# Substitutions in an antibody Fv against a Burkholderia DUF2218 domain-containing protein

Target sequence: MTARTMPNAQPAPFVSTAELTLPQADRVLFKLCKHYAIKVPVVFDEHRATVDFPYGVCRMLRTDDQLSLRCEADAADKLAQIQYVMDEHLALMSRNRQLVVEWQRA

Starting Fv, numbered sequentially along each chain: VH: QVQLVQSGAEVKKPGASVKVSCKASGYNFTDYYMNWVRQATGQGLEWMGWIYEEDGQTGYAQKFQGRVTMTRNTSISTAYMELSSLRSEDTAVYYCARVDPILGPSILDYWGQGTTVTVSS VL: QSVLTQPPSVSAAPGQKVTISCSGSSSNSERGTFSWYQQLPGTAPKLLIYDNNKRPSGIPDRFSGSKSGTSATLGITGLQTGDEADYYCGTAGDNRNNPLVFGGGTKLTVL

Backbone model:
């Protein structure tokens, strides 16, 4: 449950998730969060992060070199925009231009 | 104010190279991507590639792979695009344009004034 | 392979309304949102609309954008002669080595 949906209604139905194994996932998570925090609200520690994009929210959970992602938006194209921004930055911060994130619609 | 100021017009012969500069001001240069887009006379916009200013990582359009090199000098907030083995069809206006990674990787929010490159035999 | 199709030209009188379409494939709708750029004669393009329907600071509200399915529309009301320009839509491309696709552009003539 996110604070964005608490009082009246559940969030919009557009949710996607991904699971990744990344070398040095702790560094990747940190780089992502520091980068995004320049521009948008980010709450994070070594294991968890919440990024409040203007078009939706992305939550991340790291266990060792595994990174779990959950993104939510109130429209399908906004969800796809979060996915695209995450795809680009995950590849960038991991220095792996061949990285493929496999998103699953929930 | 965000400004992107590009180097002046160039006239080149086929087979030569050109290097266009784009000096940024009014923002933290390394927080953004720089993109290069060109436009032949009377034609549409053609994306060429991007560079992440912080660490110099690049991505190039397939059409230009092997002929284009994008670099930057962070100490003077300047991006560069070099295109080699020039042909007459490379005659175009070349633009630098900034991407705010949070707005989205496909959103070019500020543009340089353009640099005309003419390739003539 | 993403393709964005725009009409080559549109025209309308000062004070009127015009719309410009931008038609994409289903893969475009899954990659993100639409943006629009205005290119006045002899100038660089300028961001006009982002995130389907948002205006940057300084863009008047007579410019509007919308998305329906895989297509986007730019609307301009209260046409002025200074709106005569080329208009380009843009959206996410199909991969990291082609992250940005532009439409072919639409020339707006204000008669």
């Amino acid at each position: 449950m996110t604070a964005r949906t608490m009082p009246n209604a559940q969030p919009a139905p557009f949710v996607s998730t991904a699971e990744l194994t990344l070398p040095q996932a702790d560094r990747v998570l940190f780089k992502l969060c520091k980068h995004y925090a320049i521009k948008v609200p980010v709450v994070f520690d070594e294991h968890r992060a919440t990024v409040d994009f203007p078009y939706g929210v992305c939550r991340m959970l790291r266990t060792d070199d595994q990174l779990s992602l959950r993104c939510e938006a109130d429209a399908a194209d906004k969800l796809a925009q979060i996915q695209y921004v995450m795809d680009e930055h995950l590849a960038l911060m991991s220095r792996n231009r061949q990285l493929v994130v496999e998103w699953q619609r929930a | 104010q965000v400004q992107l100021v590009q180097s002046g017009a160039e006239v080149k012969k086929p087979g030569a190279s050109v290097k266009v500069s784009c000096k940024a001001s009014g923002y933290n240069f390394t927080d953004y991507y720089m993109n290069w887009v060109r436009q032949a006379t009377g034609q549409g916009l053609e994306w060429m590639g991007w560079i992440y200013e912080e660490d110099g990582q690049t991505g190039y359009a397939q059409k230009f792979q092997g002929r284009v090199t994008m670099t930057r000098n962070t100490s003077i907030s300047t991006a560069y695009m070099e295109l080699s083995s020039l042909r007459s069809e490379d005659t175009a206006v070349y633009y630098c344009a900034r991407v705010d990674p949070i707005l989205g990787p496909s959103i070019l929010d500020y543009w340089g004034q353009g640099t005309t490159v003419t390739v003539s035999s | 392979q993403s393709v964005l199709t725009q009409p080559p030209s549109v025209s309308a009188a000062p004070g009127q309304k015009v719309t410009i379409s931008c038609s994409g494939s289903s893969s475009n709708s899954e990659r993100g949102t639409f943006s629009w750029y205005q290119q006045l004669p002899g100038t660089a393009p300028k961001l006009l609309i982002y995130d389907n329907n948002k205006r940057p600071s300084g863009i008047p509200d007579r410019f509007s954008g919308s998305k329906s399915g895989t297509s986007a529309t730019l609307g301009i009301t209260g046409l002025q002669t200074g709106d005569e320009a080329d208009y380009y839509c843009g959206t996410a491309g199909d991969n990291r080595n082609n992250p940005l696709v532009f439409g072919g552009g639409t020339k707006l003539t204000v008669l």

All structures and outcomes described here came from computational prediction, not from measurement.

## Step 1: heavy D31→G + P101→N + S106→A

With these three substitutions, the modelled interface improved greatly, and the variant became the baseline. Heavy G31 loosened the contact with target I38, heavy N101 only grazed the target, as proline had, and heavy A106 made no stable contact. Heavy Y52 gained target M93, but hydrogen bonds were lost elsewhere, so the contacts did not readily explain the gain.

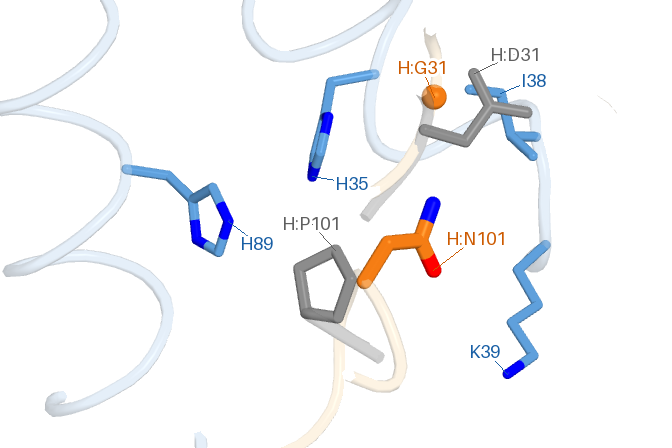
Heavy P101→N + D31→G, with old side chains in gray, new ones in orange and target H35, I38, K39 and H89 in blue. Only one of the repeated predictions is pictured each time, with dashes for its possible hydrogen bonds; the text counts only contacts that most of the models share.

## Step 2: heavy D55→N + N101→D + L103→I

This combination ranked about level with the baseline and was not kept. Heavy D101 gained hydrogen bonds to target H35 and H89 and a salt bridge to K39, and the heavy I103 backbone bonded to target Q81. Neutral heavy N55, however, lost the salt bridge to target R95, perhaps cancelling those gains.

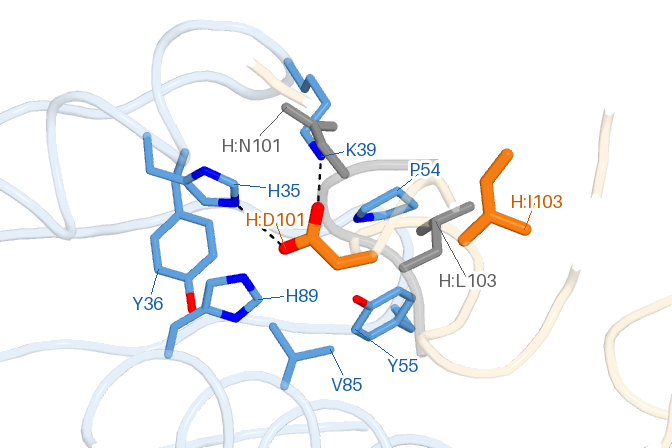
Heavy N101→D + L103→I near target H35, K39, Y55 and H89.

## Step 3: light R31→G + D51→T + R96→N

The modelled interface deteriorated under these substitutions. Light R96 had formed a salt bridge with target E88 and hydrogen-bonded to the backbone of D87, R97 and L99, whereas the shorter asparagine only brushed R97. Light G31 also lost target Y84, while light T51 stayed marginal.

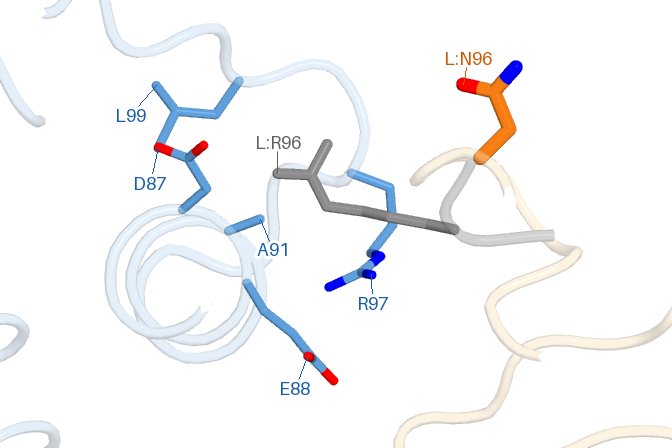
Light R96→N beside target D87, E88, R97 and L99.

## Step 4: heavy W50→F + light R31→Q + light R96→Y

This variant ranked lower than the baseline. The smaller ring of heavy F50 no longer reached target L92, and light Q31 left target Y84. Light Y96 preserved packing and some backbone bonding, but had no charge to pair with target E88. Any of these losses could have mattered.

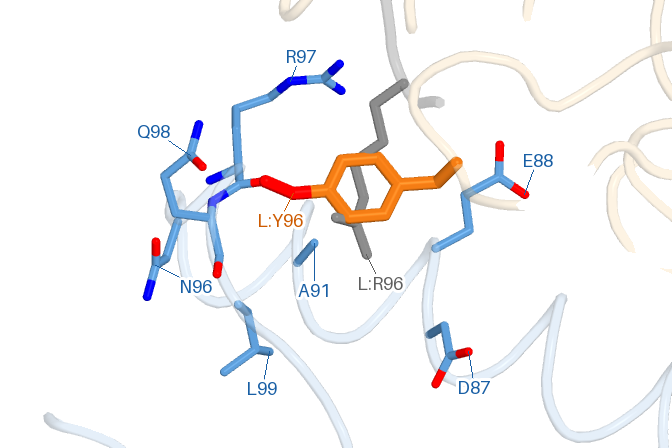
Light R96→Y beside target E88, A91, R97 and Q98.

## Step 5: heavy W50→E + Q57→L + L103→I

A large deterioration of the modelled interface followed these substitutions. Heavy E50 replaced aromatic contact with target L92 by a negative charge near target E88, probably a repulsive pairing. Heavy L57 still touched target L92 but could not hydrogen-bond to its backbone as glutamine had. Heavy I103 settled against target K39.

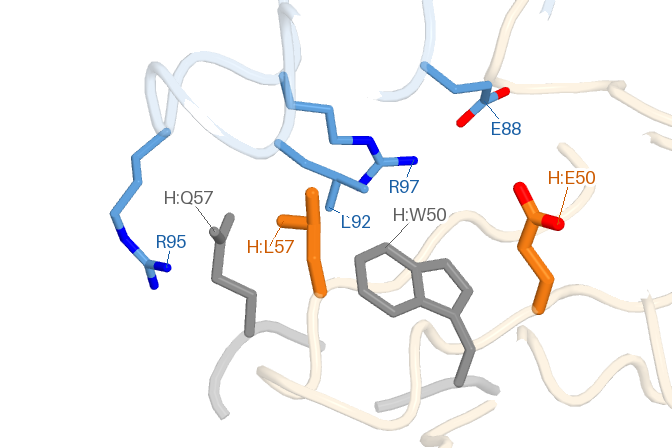
Heavy Q57→L + W50→E near target E88, L92 and R95.

## Step 6: heavy Q57→D + heavy I102→H + light R96→N

Together these substitutions ranked far lower. The complex could not be modelled reliably, leaving the new contacts unknown. All three original residues had been well engaged, including heavy I102, whose nonpolar side chain lay against target Y36, K39 and V40.

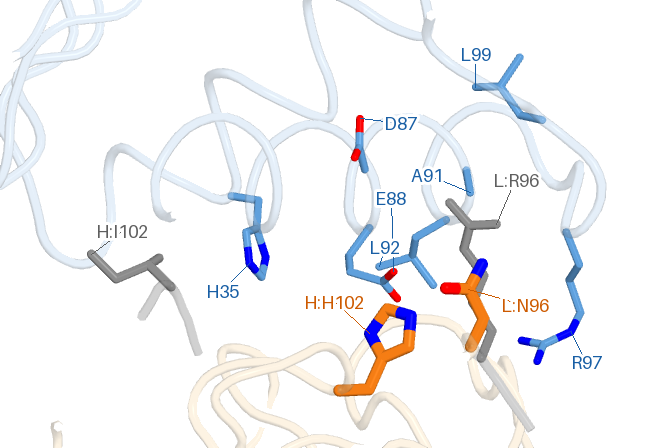
Heavy I102→H + light R96→N, overlaid on the baseline pose, with target H35, E88 and R97.

## Step 7: heavy Q57→Y

Tyrosine alone at heavy 57 made the modelled interface deteriorate sharply. Its ring lay against target R95 and R97, but the packing and backbone hydrogen bond to L92 disappeared, as did the bond from heavy Y33 to target H89. Bulk apparently could not replace a well-placed amide.

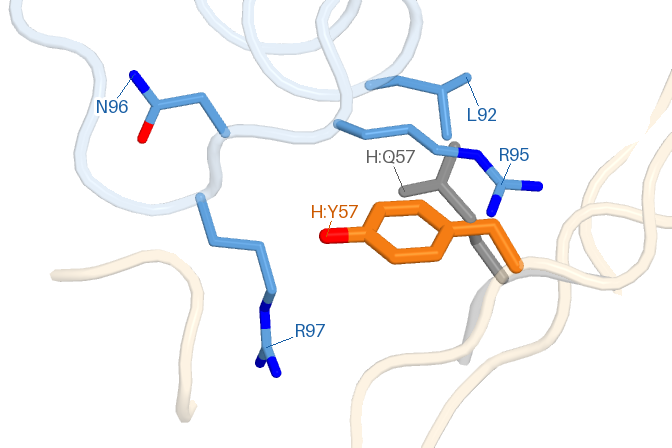
Heavy Q57→Y beside target L92, R95 and R97.

## Step 8: heavy Y33→T

Threonine at heavy 33 left the ranking essentially unchanged, and the baseline stood. The small side chain gave up tyrosine's hydrogen bond to target H89 and its contact with L92, suggesting that neither was essential.

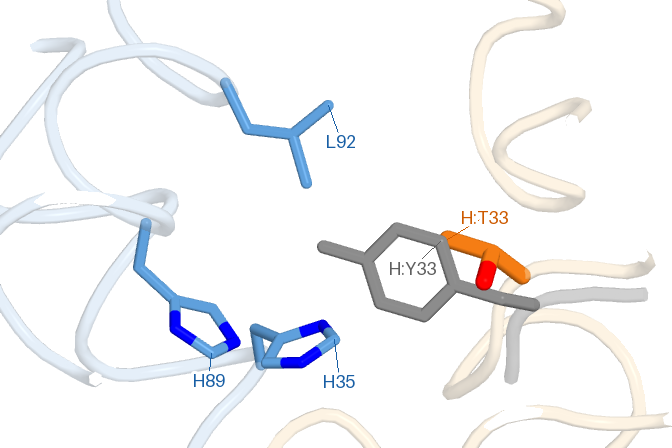
Heavy Y33→T near target H35, H89 and L92.

## Step 9: heavy Q57→M + L103→Y + P105→V

This set ranked far lower than the baseline. Heavy M57 retained contact with target L92 and R95 but lacked the backbone hydrogen bond, again suggesting that packing there was insufficient. Heavy Y103 met target Y55, while heavy V105 largely withdrew from target Y84.

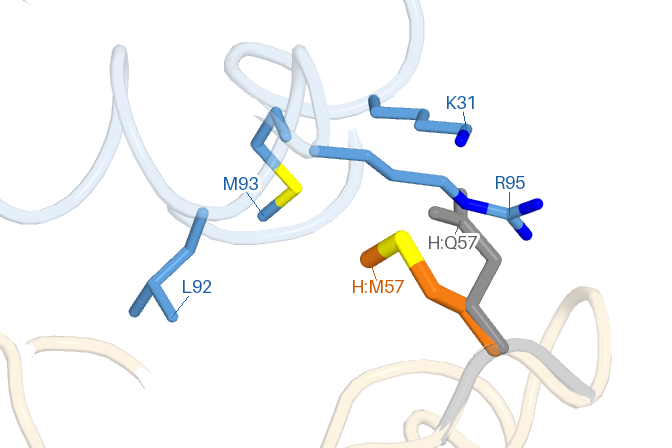
Heavy Q57→M, with the baseline overlaid on the new pose, near target L92 and R95.

## Step 10: heavy N101→E + heavy P105→D + light R31→I

These substitutions sent the design far lower in the ranking. Heavy P105 and light R31 had both rested on target Y84, an aromatic surface that may tolerate aspartate poorly. Without a dependable model of the complex, the cause remained uncertain.

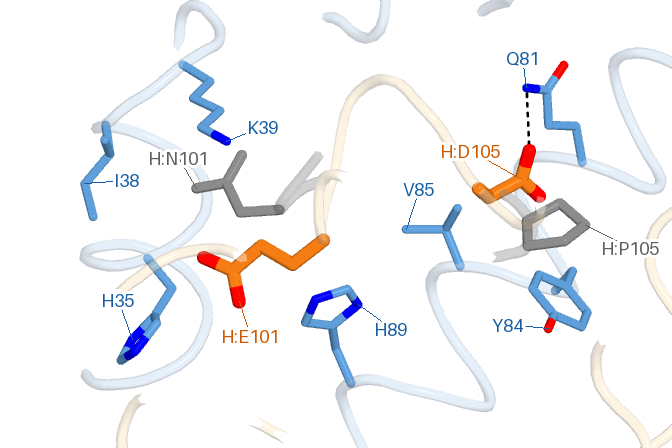
Heavy N101→E + P105→D with target H35, K39, Y84 and H89.

## Step 11: heavy D55→Y + heavy I102→N + light A92→P

The modelled interface deteriorated greatly with this combination. Heavy Y55 exchanged the salt bridge to target R95 for contact with L92 and M93. Polar heavy N102 bonded to the target K39 backbone but lost Y36 and Y55, and light P92 lost a faint contact with target Y84. Their separate costs were unresolved.

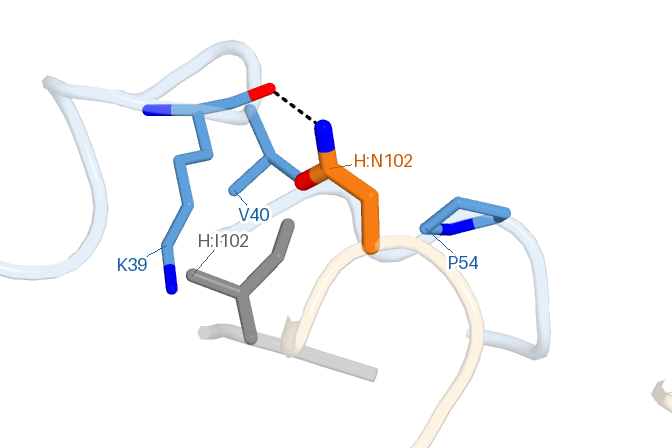
Heavy I102→N, with the baseline overlaid on the new pose, near target K39, V40 and P54.

## Step 12: heavy N101→H + light R31→G + light D51→G

The ranking held steady with these substitutions, which were not retained. Heavy H101 leaned against target H89, while the light glycines gave up target Y84 and a slight touch on Q81. Light R31 thus seemed dispensable, making light R96→N the likelier cause of the decline in step 3.

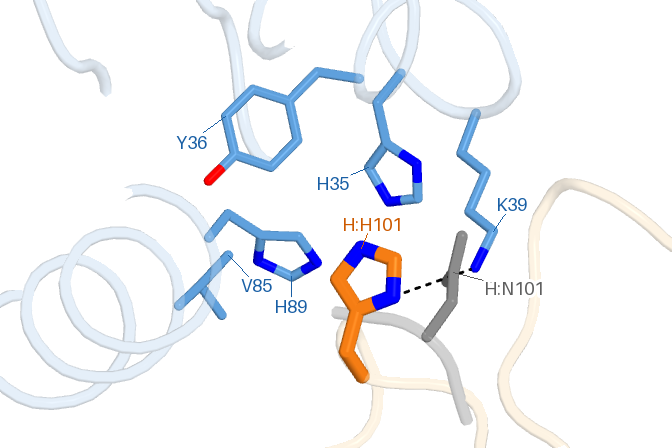
Heavy N101→H, with the baseline overlaid on the new pose, near target H35, K39 and H89.

## Step 13: heavy N101→D

On its own, aspartate at heavy 101 improved the modelled interface and entered the baseline. Where asparagine had only skimmed the target, the similarly sized carboxylate hydrogen-bonded to target H35 and H89 and paired with K39. The same bonds had formed in step 2, so the accompanying substitutions there had probably masked the benefit.

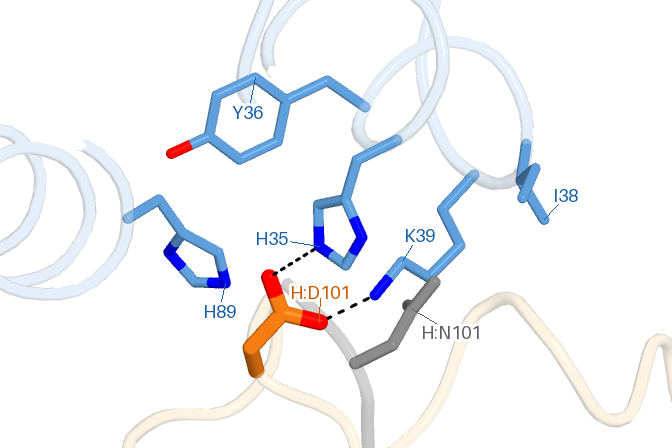
Heavy N101→D among target H35, K39 and H89.

## Step 14: heavy D55→E + heavy Q57→L + light R31→V

Against the new baseline, this variant ranked far lower. Heavy E55 kept the salt bridge to target R95 and added one to K31, and light 31 made no lasting contact before or after. The likelier liabilities were heavy L57, which lost the bond to the target L92 backbone, and a loosening of light R96.

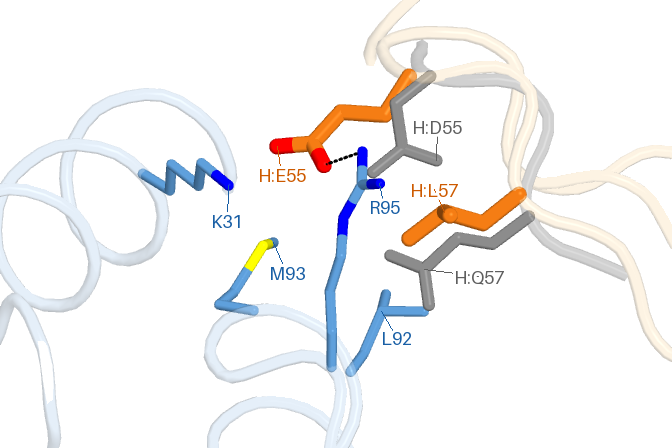
Heavy Q57→L + D55→E near target K31, L92 and R95.

## Step 15: heavy Q57→W + D101→H + P105→M

With these bulkier residues, the modelled interface deteriorated steeply. Heavy W57, H101 and M105 still touched target L92, H89 and Y84, respectively, but the polar bonds of glutamine and aspartate were gone. Packing seemingly did not compensate.

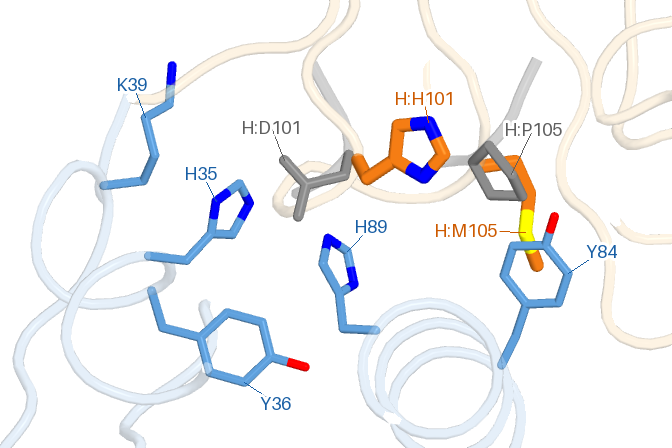
Heavy D101→H + P105→M near target H35, K39, Y84 and H89.

## Step 16: heavy G31→D + Y33→R + V99→A

This combination ranked higher and became the baseline. Heavy D31, the starting residue, regained target I38 and formed a backbone hydrogen bond with H35. Heavy R33 traded target H89 and L92 for a salt bridge with E88, despite the nearby positive charge of target R97. Heavy 99 remained out of contact. The new charge pair plausibly helped, but no substitution was tested alone.

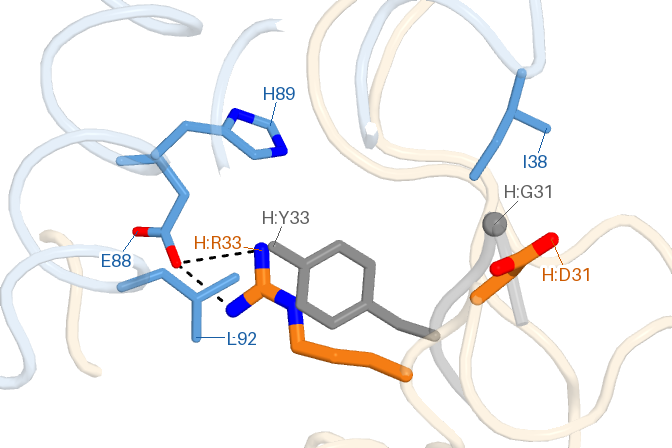
Heavy Y33→R + G31→D near target I38, E88, H89 and L92.

## The final design: heavy Y33→R + V99→A + P101→D + S106→A

The best design carried forward steps 1, 13 and 16 and ranked far higher than the start, with a confidently predicted interface.

Final sequence: VH: QVQLVQSGAEVKKPGASVKVSCKASGYNFTDYRMNWVRQATGQGLEWMGWIYEEDGQTGYAQKFQGRVTMTRNTSISTAYMELSSLRSEDTAVYYCARADDILGPAILDYWGQGTTVTVSS VL: QSVLTQPPSVSAAPGQKVTISCSGSSSNSERGTFSWYQQLPGTAPKLLIYDNNKRPSGIPDRFSGSKSGTSATLGITGLQTGDEADYYCGTAGDNRNNPLVFGGGTKLTVL

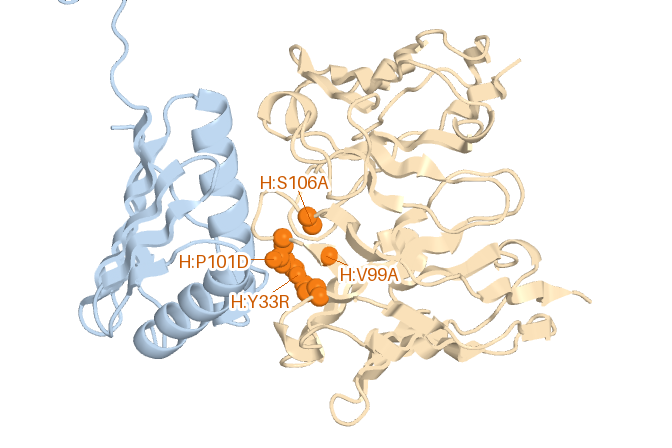
The whole final complex, with the target in pale blue, the binder in pale orange and side chains that differ from the start as orange spheres.

The predictions favored precisely placed polar groups, most clearly aspartate at heavy 101, facing target H35 and H89, and glutamine at heavy 57, bonded to the target L92 backbone. Every variant lacking that glutamine ranked far lower, although only tyrosine was tested alone.

With less direct support, they favored complementary charges: heavy D55 at target R95, heavy D100 at target K39 and heavy R33 at target E88, with the long light R96 reaching the target backbone at R97 and L99. Nonpolar contact came from heavy W50 on target L92, heavy I102 against target Y36 and V40, and heavy P105 on target Y84.

The predictions disfavored replacing heavy Q57, as well as combinations that removed light R96, made heavy I102 polar or placed an acid at heavy 50 or 105.